Mutations at the interface between an antibody Fv and a bacterial VOC domain-containing protein

The binder covered two stretches of a bacterial VOC domain-containing protein. One was a loop of acidic residues and threonines, and the other a short, alanine-rich helix flanked by further acidic loops. All structures and binding outcomes described here came from computational prediction, and none was measured.

Target sequence: MPVVGIGGVFFRARDPKALLQWYQSHLGIMTTDDYQWRQAAGPTVFMPFSETTDYFPADKPWMMNFRVTELDALLASLRAAGIDVTTDAAWDTPETGRFARIIDPEGNPVELWEPPAA

Starting Fv sequence: VH: QVQLTESGPGLVAPSQSLSITCTVSGFSLTNYNVHWVRQPPGKGLEWLVVITSTDKKFYNSALKSRLSISKDNSKSQVFLKMNSLQTDDTAMYYCARGDLMFYWGQGTTLTVSS VL: DIELTQSPATLSVTPGDSVSLSCRASQSVFFDLHWYQQKSHESPRLLIKYIRFRISGIPSRFSGSGSGTDFTLSINSVETEDFGMYFCQQDDSYPLTFGGGTKLEIK

Here is the predicted structure of the unmutated complex.
Amino acid sequence: MPVVGIGGVFFRARDPKALLQWYQSHLGIMTTDDYQWRQAAGPTVFMPFSETTDYFPADKPWMMNFRVTELDALLASLRAAGIDVTTDAAWDTPETGRFARIIDPEGNPVELWEPPAA
Amino acid sequence: QVQLTESGPGLVAPSQSLSITCTVSGFSLTNYNVHWVRQPPGKGLEWLVVITSTDKKFYNSALKSRLSISKDNSKSQVFLKMNSLQTDDTAMYYCARGDLMFYWGQGTTLTVSS
Amino acid sequence: DIELTQSPATLSVTPGDSVSLSCRASQSVFFDLHWYQQKSHESPRLLIKYIRFRISGIPSRFSGSGSGTDFTLSINSVETEDFGMYFCQQDDSYPLTFGGGTKLEIK
Repeated sequence: MPVVGIGGVFFRARDPKALLQWYQSHLGIMTTDDYQWRQAAGPTVFMPFSETTDYFPADKPWMMNFRVTELDALLASLRAAGIDVTTDAAWDTPETGRFARIIDPEGNPVELWEPPAA
Repeated sequence: QVQLTESGPGLVAPSQSLSITCTVSGFSLTNYNVHWVRQPPGKGLEWLVVITSTDKKFYNSALKSRLSISKDNSKSQVFLKMNSLQTDDTAMYYCARGDLMFYWGQGTTLTVSS
Repeated sequence: DIELTQSPATLSVTPGDSVSLSCRASQSVFFDLHWYQQKSHESPRLLIKYIRFRISGIPSRFSGSGSGTDFTLSINSVETEDFGMYFCQQDDSYPLTFGGGTKLEIK
């Protein structure tokens, strides 16, 4: 199979350097000088939603989901930094794991996903 | 803190119109879909209509000619109207939020009787 | 419109029994099949989404299975708080539809 994974995520920003620093500071996304981020191995969900979905804002054609470990500790750190965190009882299941949402400084929704323990 | 609360007239004569309101709190109607579902006494659930976060509307096929839905985002209210009421429209009326109806109101009873 | 047919209409059981509730769709609904519980004088409660994903907080004795047109809700070792109505619901296509329900009652 020639396609073996997602090779990059490219998005527009009003201030690209400031936005990247925010992701590094709060989510630990550490890139090389050429913007490469070597992520840990694990599942990636590739799921289109109906255009009528309200799972994420209707004016956003996609939403970034980051796989995390130690979700509660991360959420505590984000809250201590003044970042609003959203959770919802409708999201979590034993089969899919636990979820939280934040919004980056430029209004992009970001989902944080802790998969279930193996 | 997500809450939905239905309110309506309780008792209505046949051939009249129903107007019921779903008042929501803990979320914005510009971000979530809201459904109406009814349940006749002792019977099952019947989905009626949805209004989406972007004001698209989808209706139960059998009731489409008698139903309308609207909302006022600033008042956090969704309005259901149903014309030409008959006794078999007697039911509990619920509003519910989301693509998956996870959050429900407690319902409001409508009785259609002369 | 997609019709959902639930059977049986009523299940009378003793606490501790294990049961299966059937839901059949008139055409494939793919994975867009969900299960609700409704106790007397209460609003419906979502139990299981997308055939088999049990909502957090729902007891592990509840499970869902099936595919396409044939779906099952299973309750292992029924407890007294489980008595009530159970509905399947599809959102594969508009209009959304519910099954007619199965009443789970004490024998």

Numbering is sequential along each chain. Binder residues are labelled VH or VL, and unlabelled residues belong to the target. Initially, VH covered the loop from Glu51 to Asp54 and reached Asp88, Ala89 and Ala90, while VL lay along the stretch from Ala90 to Thr96. Each mutant was built on, and compared with, the best design so far, termed the parent sequence.

The first mutant combined VH Y32R/F102L with VL F53L. VH Tyr32 had rested against Asp54, VH Phe102 against Ala89 and Ala90, and VL Phe53 against Glu95 and Thr96. These mutations strongly disfavored predicted binding. VH Arg32 added a hydrogen bond to the Asp54 backbone and VL Leu53 kept its predecessor's contacts, but VH Leu102 packed only against Ala90, and VH Tyr103 lost its packing on Asp88. Poorer coverage of the helix may have been responsible.

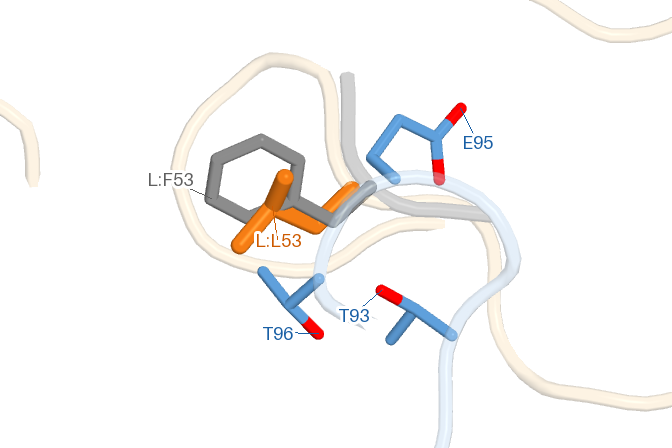
VL F53L beside target Thr93, Glu95 and Thr96, with the old side chain gray, the new one orange and target residues blue. Throughout, dashed lines are the polar contacts of just the one model drawn; a bond that most other predictions lack is treated as absent in the text.

VH N33Y/F102Y with VL F53Y placed tyrosines at both stretches. VH Asn33 had hydrogen-bonded to the Thr52 backbone and, through its own backbone, to Asp54, while the phenylalanines lay on the helix and the following loop. Given these mutations, the model expected greatly diminished binding. No reliable complex emerged, although a bulky ring would plausibly struggle to reproduce the compact asparagine's bonding.

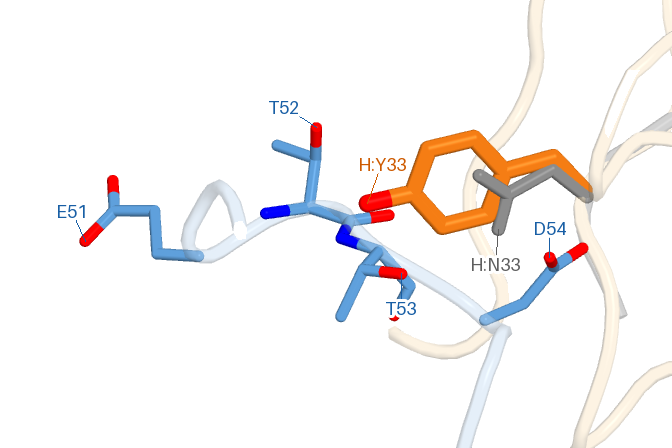
VH N33Y laid onto the parent pose, near target Glu51, Thr52, Thr53 and Asp54.

In VH D99E/Y103F with VL I55V, the replaced residues were VH Asp99, hydrogen-bonded to Thr53 and Asp54, VH Tyr103, hydrogen-bonded to Asp88, and VL Ile55, which grazed the helix. When introduced, these conservative mutations severely impaired predicted binding. The pose was uncertain, but lengthening the acid and removing the tyrosine hydroxyl could each have broken hydrogen bonds.

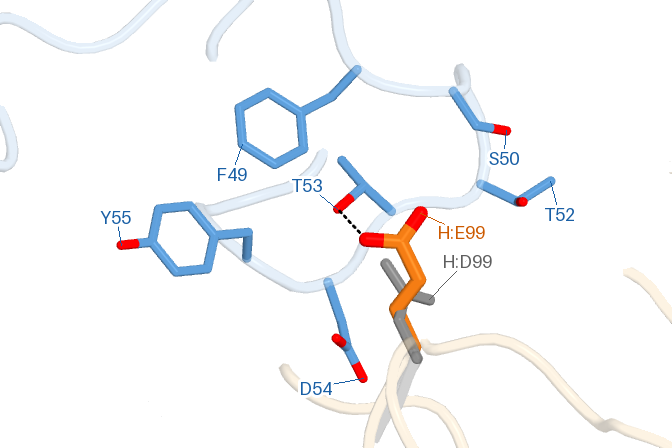
VH D99E near target Thr52, Thr53, Asp54 and Tyr55.

VH N31D/N33S/S53T changed the hydrogen-bonding VH Asn33 along with VH Asn31 and VH Ser53, which lightly touched Asp54 and Ala58, respectively. After these mutations, the binder showed a large loss in predicted affinity. The model could not place it confidently. Serine may have been too short to reach the Thr52 backbone.

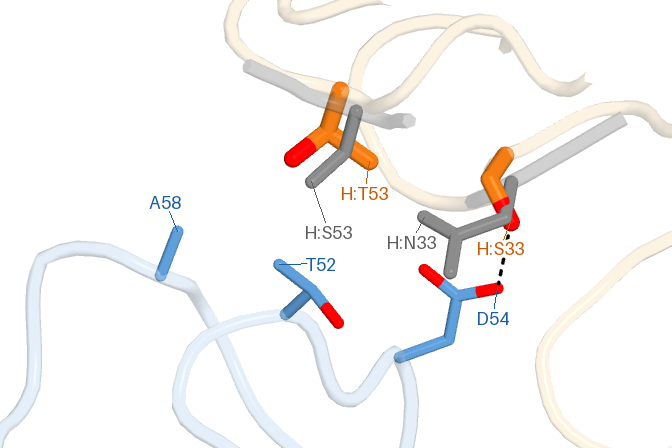
VH N33S/S53T near target Thr52, Asp54 and Ala58.

VH K56Y/G98Y/F102E replaced the lysine that formed a salt bridge with Glu51, a glycine at the edge of Asp54, and the ring on the helix. The combination weighed heavily against predicted binding. No dependable pose was obtained, but removing a positive charge and adding a negative one probably suited this acidic surface poorly.

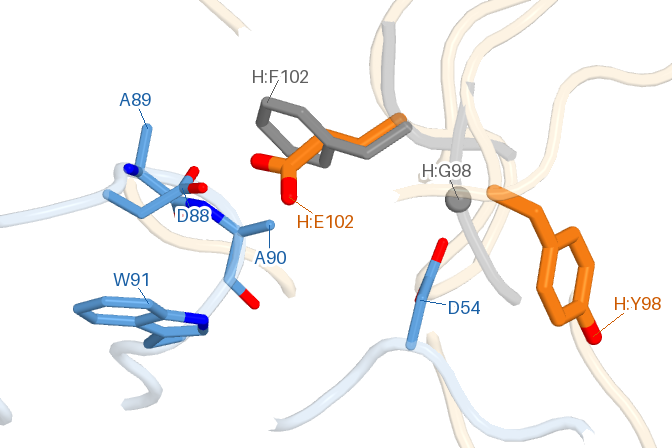
VH G98Y/F102E laid onto the parent pose, near target Asp54, Asp88, Ala89 and Ala90.

VH N33Q/K56L/F102Y altered the partners of Thr52, Glu51 and the helix alanines, respectively. The model expected much weaker binding. It settled on no arrangement, leaving the cause open, though leucine could not have maintained the salt bridge.

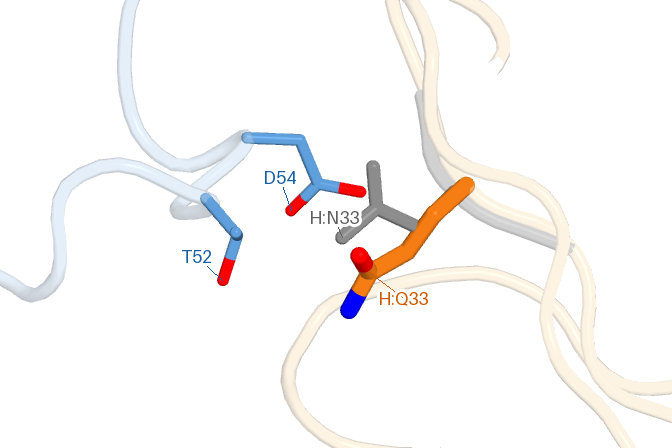
VH N33Q near target Thr52 and Asp54.

VH K56N/D99K with VL I55H changed the partner of Glu51, the aspartate bonded to Thr53 and Asp54, and the isoleucine bordering the helix. Predicted binding was badly impaired, and the pose was unresolved. VH Asp99 had sat close to the like charge of Asp54, but its hydrogen bonds may have mattered more than that repulsion.

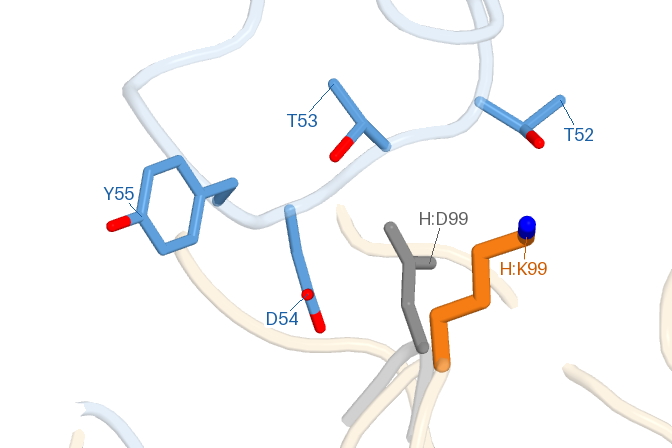
VH D99K laid onto the parent pose, near target Thr53, Asp54 and Tyr55.

VH S53L/R97F with VL F53G replaced the serine near Ala58, the arginine salt-bridged to Asp88, and the ring on Glu95 and Thr96. Predicted affinity fell relative to the parent sequence. VH Leu53 packed against Asp54 and Ala58, but VH Phe97 made no lasting contact and VL Gly53 only skimmed the target. VH Asp99 exchanged Thr53 for Tyr55, Ala90 and Trp91, and VH Tyr32 lost its packing on Asp54. The new packing apparently did not repay these losses.

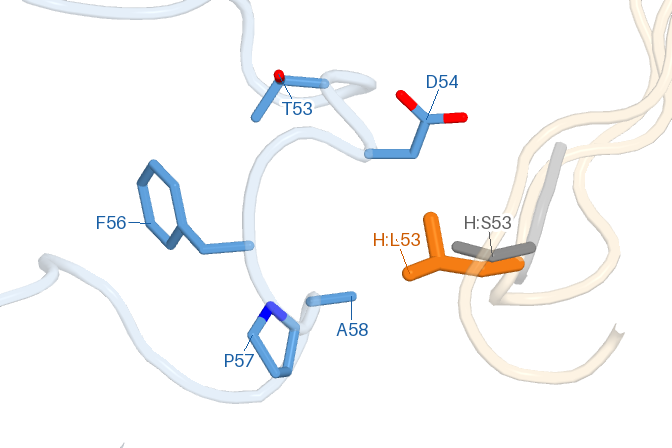
VH S53L near target Asp54, Pro57 and Ala58.

VH F58A/G98E with VL L96Y involved a phenylalanine lying on Thr52, the glycine near Asp54, and a leucine without steady target contact. These mutations were strongly unfavorable to predicted binding. VH Ala58 lost Thr52, VH Glu98 approached the like charge of Asp88, and VH Asp99 released Thr53. VL Tyr96 made no stable contact, although VL Tyr50 reached Met47. Repulsion and a loosened hold on the loop probably both contributed.

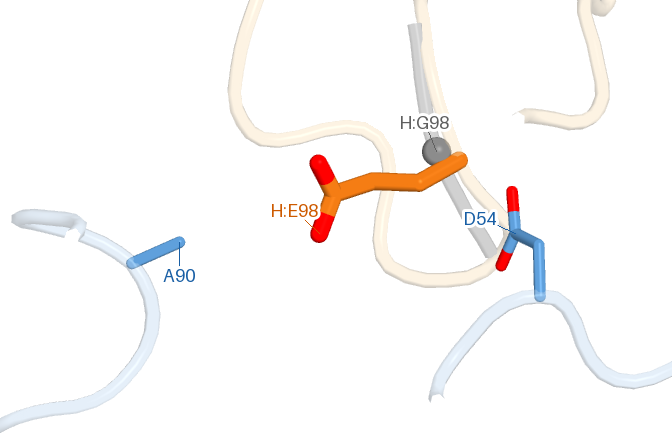
VH G98E near target Asp54 and Ala90.

VH N31D/S53T with VL Y94F changed residues that only brushed Asp54, Ala58 and Thr52, respectively. The model expected improved binding, and this mutant became the parent sequence. The new residues remained peripheral and VH Tyr32 lost its packing on Asp54, so the contacts did not explain the gain. Both VH mutations had earlier accompanied N33S, which made N33S the likelier cause of that loss.

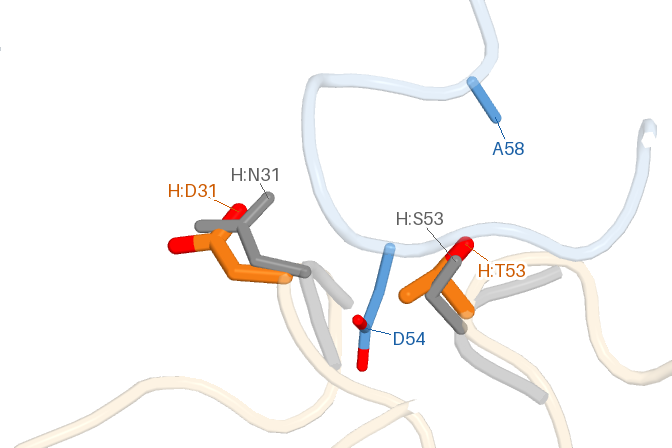
VH N31D/S53T near target Asp54 and Ala58.

VH K56N/G98R/D99Y replaced the lysine paired with Glu51 and the glycine and aspartate facing Asp54. When introduced into the new parent sequence, these mutations greatly impaired predicted binding. No trustworthy pose resulted. Adjacent large side chains may have crowded the loop, and asparagine could not supply the salt bridge.

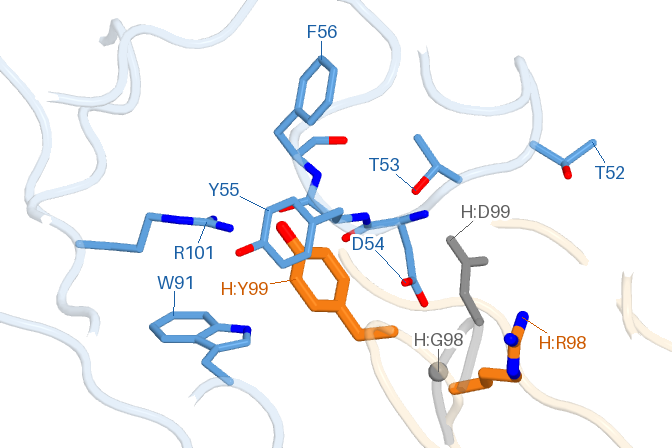
VH G98R/D99Y laid onto the parent pose, near target Thr53, Asp54, Tyr55 and Trp91.

VH N33K/D99R with VL S56N changed the main hydrogen-bonding partners of the Thr52 to Asp54 segment, plus a serine whose backbone bonded to that of Asp92. Predicted affinity dropped sharply. VH Lys33 kept the asparagine's contacts and added a bond to Thr52. VH Arg99, however, packed against Phe49 and lost the bonds to Thr53 and the Asp54 backbone, while VL Asn56 only grazed Asp92. Positive charge apparently could not substitute for well-placed hydrogen bonds.

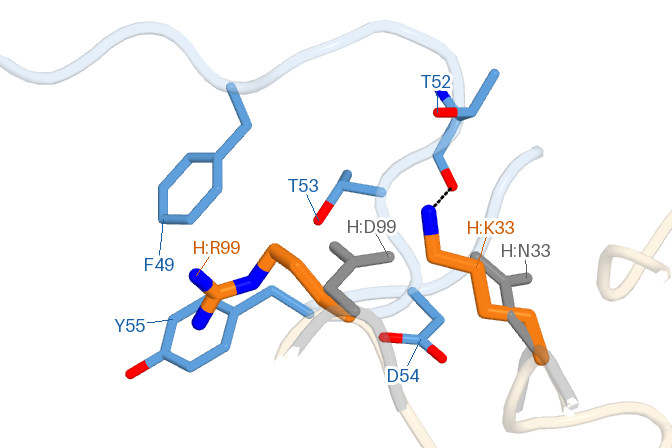
VH N33K/D99R near target Phe49, Thr52, Thr53 and Asp54.

VH D99T/F102N with VL S56D altered residues contacting Thr53 and Asp54, the helix alanines, and Asp92, respectively. The set strongly disfavored predicted binding. The complex could not be modelled with confidence, but a polar amide seemed a poor match for alanine methyl groups, and the added aspartate risked repelling Asp92.

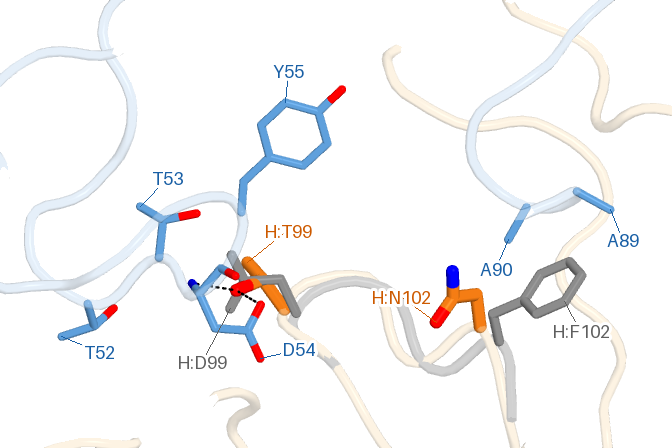
VH D99T/F102N near target Thr53, Asp54, Ala89 and Ala90.

VH Y32K/M101L with VL I55M replaced a tyrosine now only skirting Asp54 and Asp88, a methionine without stable target contact, and the isoleucine bordering the helix. The model expected stronger binding, and all three mutations were carried forward. VH Lys32 packed against Asp54 and bonded to its backbone, VL Met55 settled onto Ala90, and VH Leu101 made no steady contact. VL Arg52 gained a salt bridge to Glu95, while the backbone bonds from VL Arg54 to Glu95 and VL Ser56 to Asp92 disappeared. Better charge matching and helix packing may have helped. VH Arg32 had made the same contacts as the lysine in a much poorer mutant, so these alone did not ensure a gain.

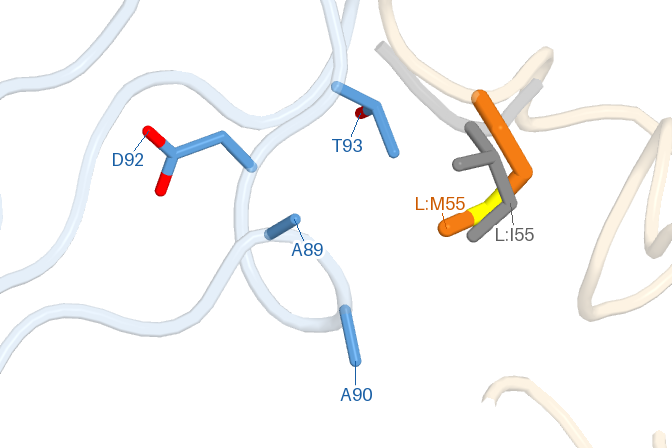
VL I55M near target Ala89, Ala90, Asp92 and Thr93.

VH T52Q/K56D/R97E changed a threonine just touching target Thr52 and reversed the charges paired with Glu51 and Asp88. These mutations impaired predicted binding. VH Gln52 packed against Thr52, but neither new acid held a contact, and VH Lys32 left Asp54 to pair with Asp88. That replacement salt bridge seemingly could not offset the lost ones.

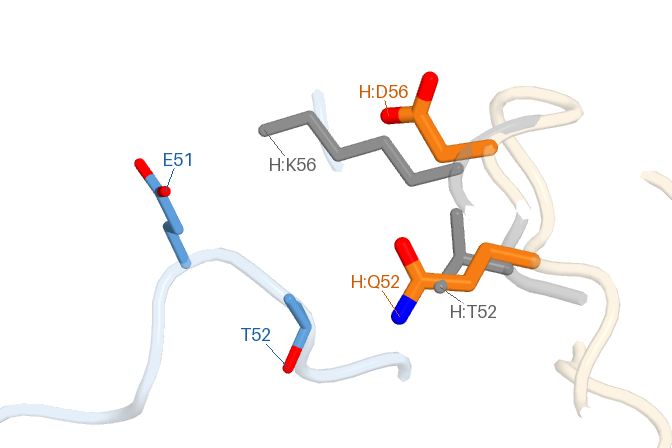
VH T52Q/K56D near target Glu51 and Thr52.

VL F53L/S56T/F94Q replaced the ring on Glu95 and Thr96, the serine now bonded to the Asp92 backbone, and the ring bordering Thr52. Predicted affinity was about level with that of the parent sequence, which was retained. VL Leu53 and VL Thr56 preserved their predecessors' contacts, while VL Gln94 gave up only a marginal one. This suggested that F53L had not driven the first mutant's loss.

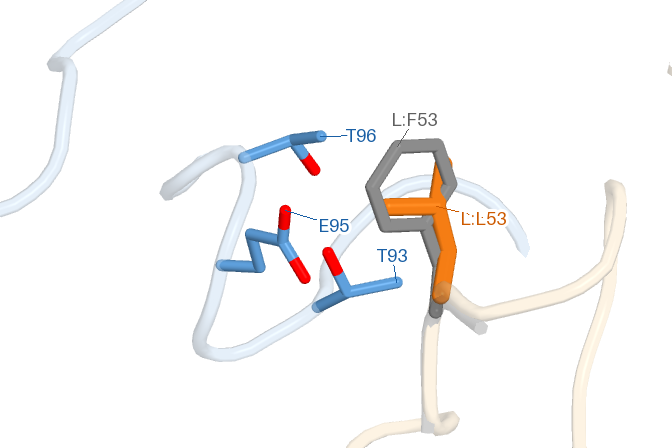
VL F53L near target Thr93, Glu95 and Thr96.

VH L100V with VL F53L/D91S changed the ring on Glu95 and Thr96 and two residues lacking steady target contacts. These mutations favored predicted binding and were kept. VL Leu53 maintained the packing, VH Val100 and VL Ser91 made no lasting contact, and VL Lys49 lost a bond to the Trp91 backbone. The contacts offered no explanation, though removing an acid may have eased the approach to an acidic target.

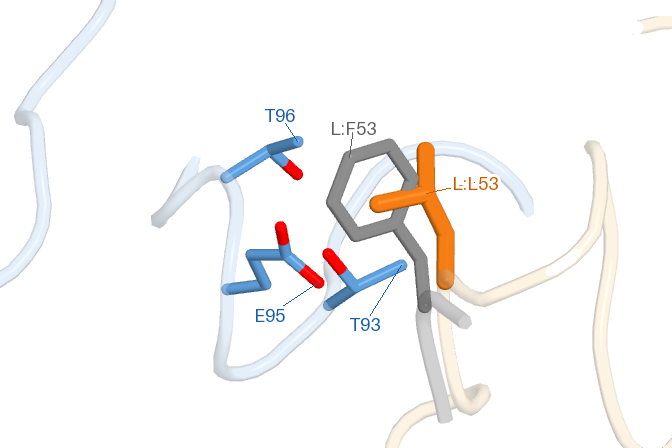
VL F53L, from the mutant with VH L100V and VL D91S, beside target Thr93, Glu95 and Thr96.

This mutant was the best overall, with a confidently modelled interface and predicted binding far better than at the start. It carried VH N31D/Y32K/S53T/L100V/M101L and VL F53L/I55M/D91S/Y94F.

Final Fv sequence: VH: QVQLTESGPGLVAPSQSLSITCTVSGFSLTDKNVHWVRQPPGKGLEWLVVITTTDKKFYNSALKSRLSISKDNSKSQVFLKMNSLQTDDTAMYYCARGDVLFYWGQGTTLTVSS VL: DIELTQSPATLSVTPGDSVSLSCRASQSVFFDLHWYQQKSHESPRLLIKYIRLRMSGIPSRFSGSGSGTDFTLSINSVETEDFGMYFCQQSDSFPLTFGGGTKLEIK

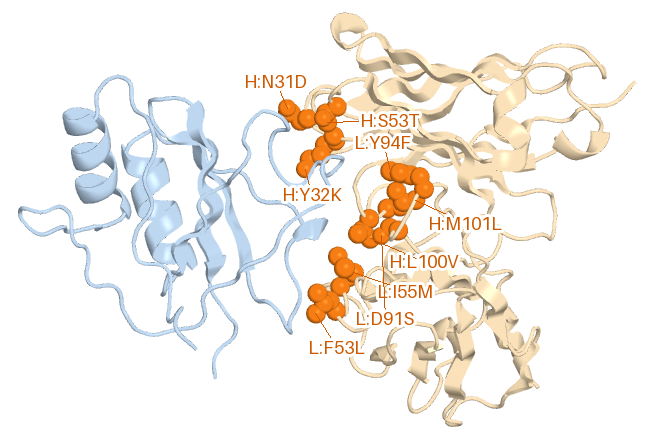
The final complex, with the target pale blue, the binder pale orange and side chains differing from the start as orange spheres.

Because mutations were always grouped, individual preferences remained inferences. The predictions favored compact polar side chains against the Thr52 to Asp54 segment, namely VH Asn33 and VH Asp99, with room left by VH Gly98. Every mutant that altered one of these was predicted to bind far worse. They also favored positive charges opposite Glu51 and Asp88, supplied by VH Lys56 and VH Arg97, with VH Tyr103 hydrogen-bonding to Asp88. Lysines at VH 32 and VL 49 bonded to the target backbone in the best design.

The helix alanines appeared to suit nonpolar cover from VH Phe102 and VL Met55, and Thr52 from VH Phe58. The edge was more tolerant, accepting phenylalanine or leucine at VL 53 and serine or threonine at VL 56. The predictions argued against removing the salt bridges, placing new acids beside Asp88 or Asp92, replacing VH Phe102, or trading the hydrogen bonds of VH Asp99 for positive charge. The modelled gains came from changes around these anchors that left them in place.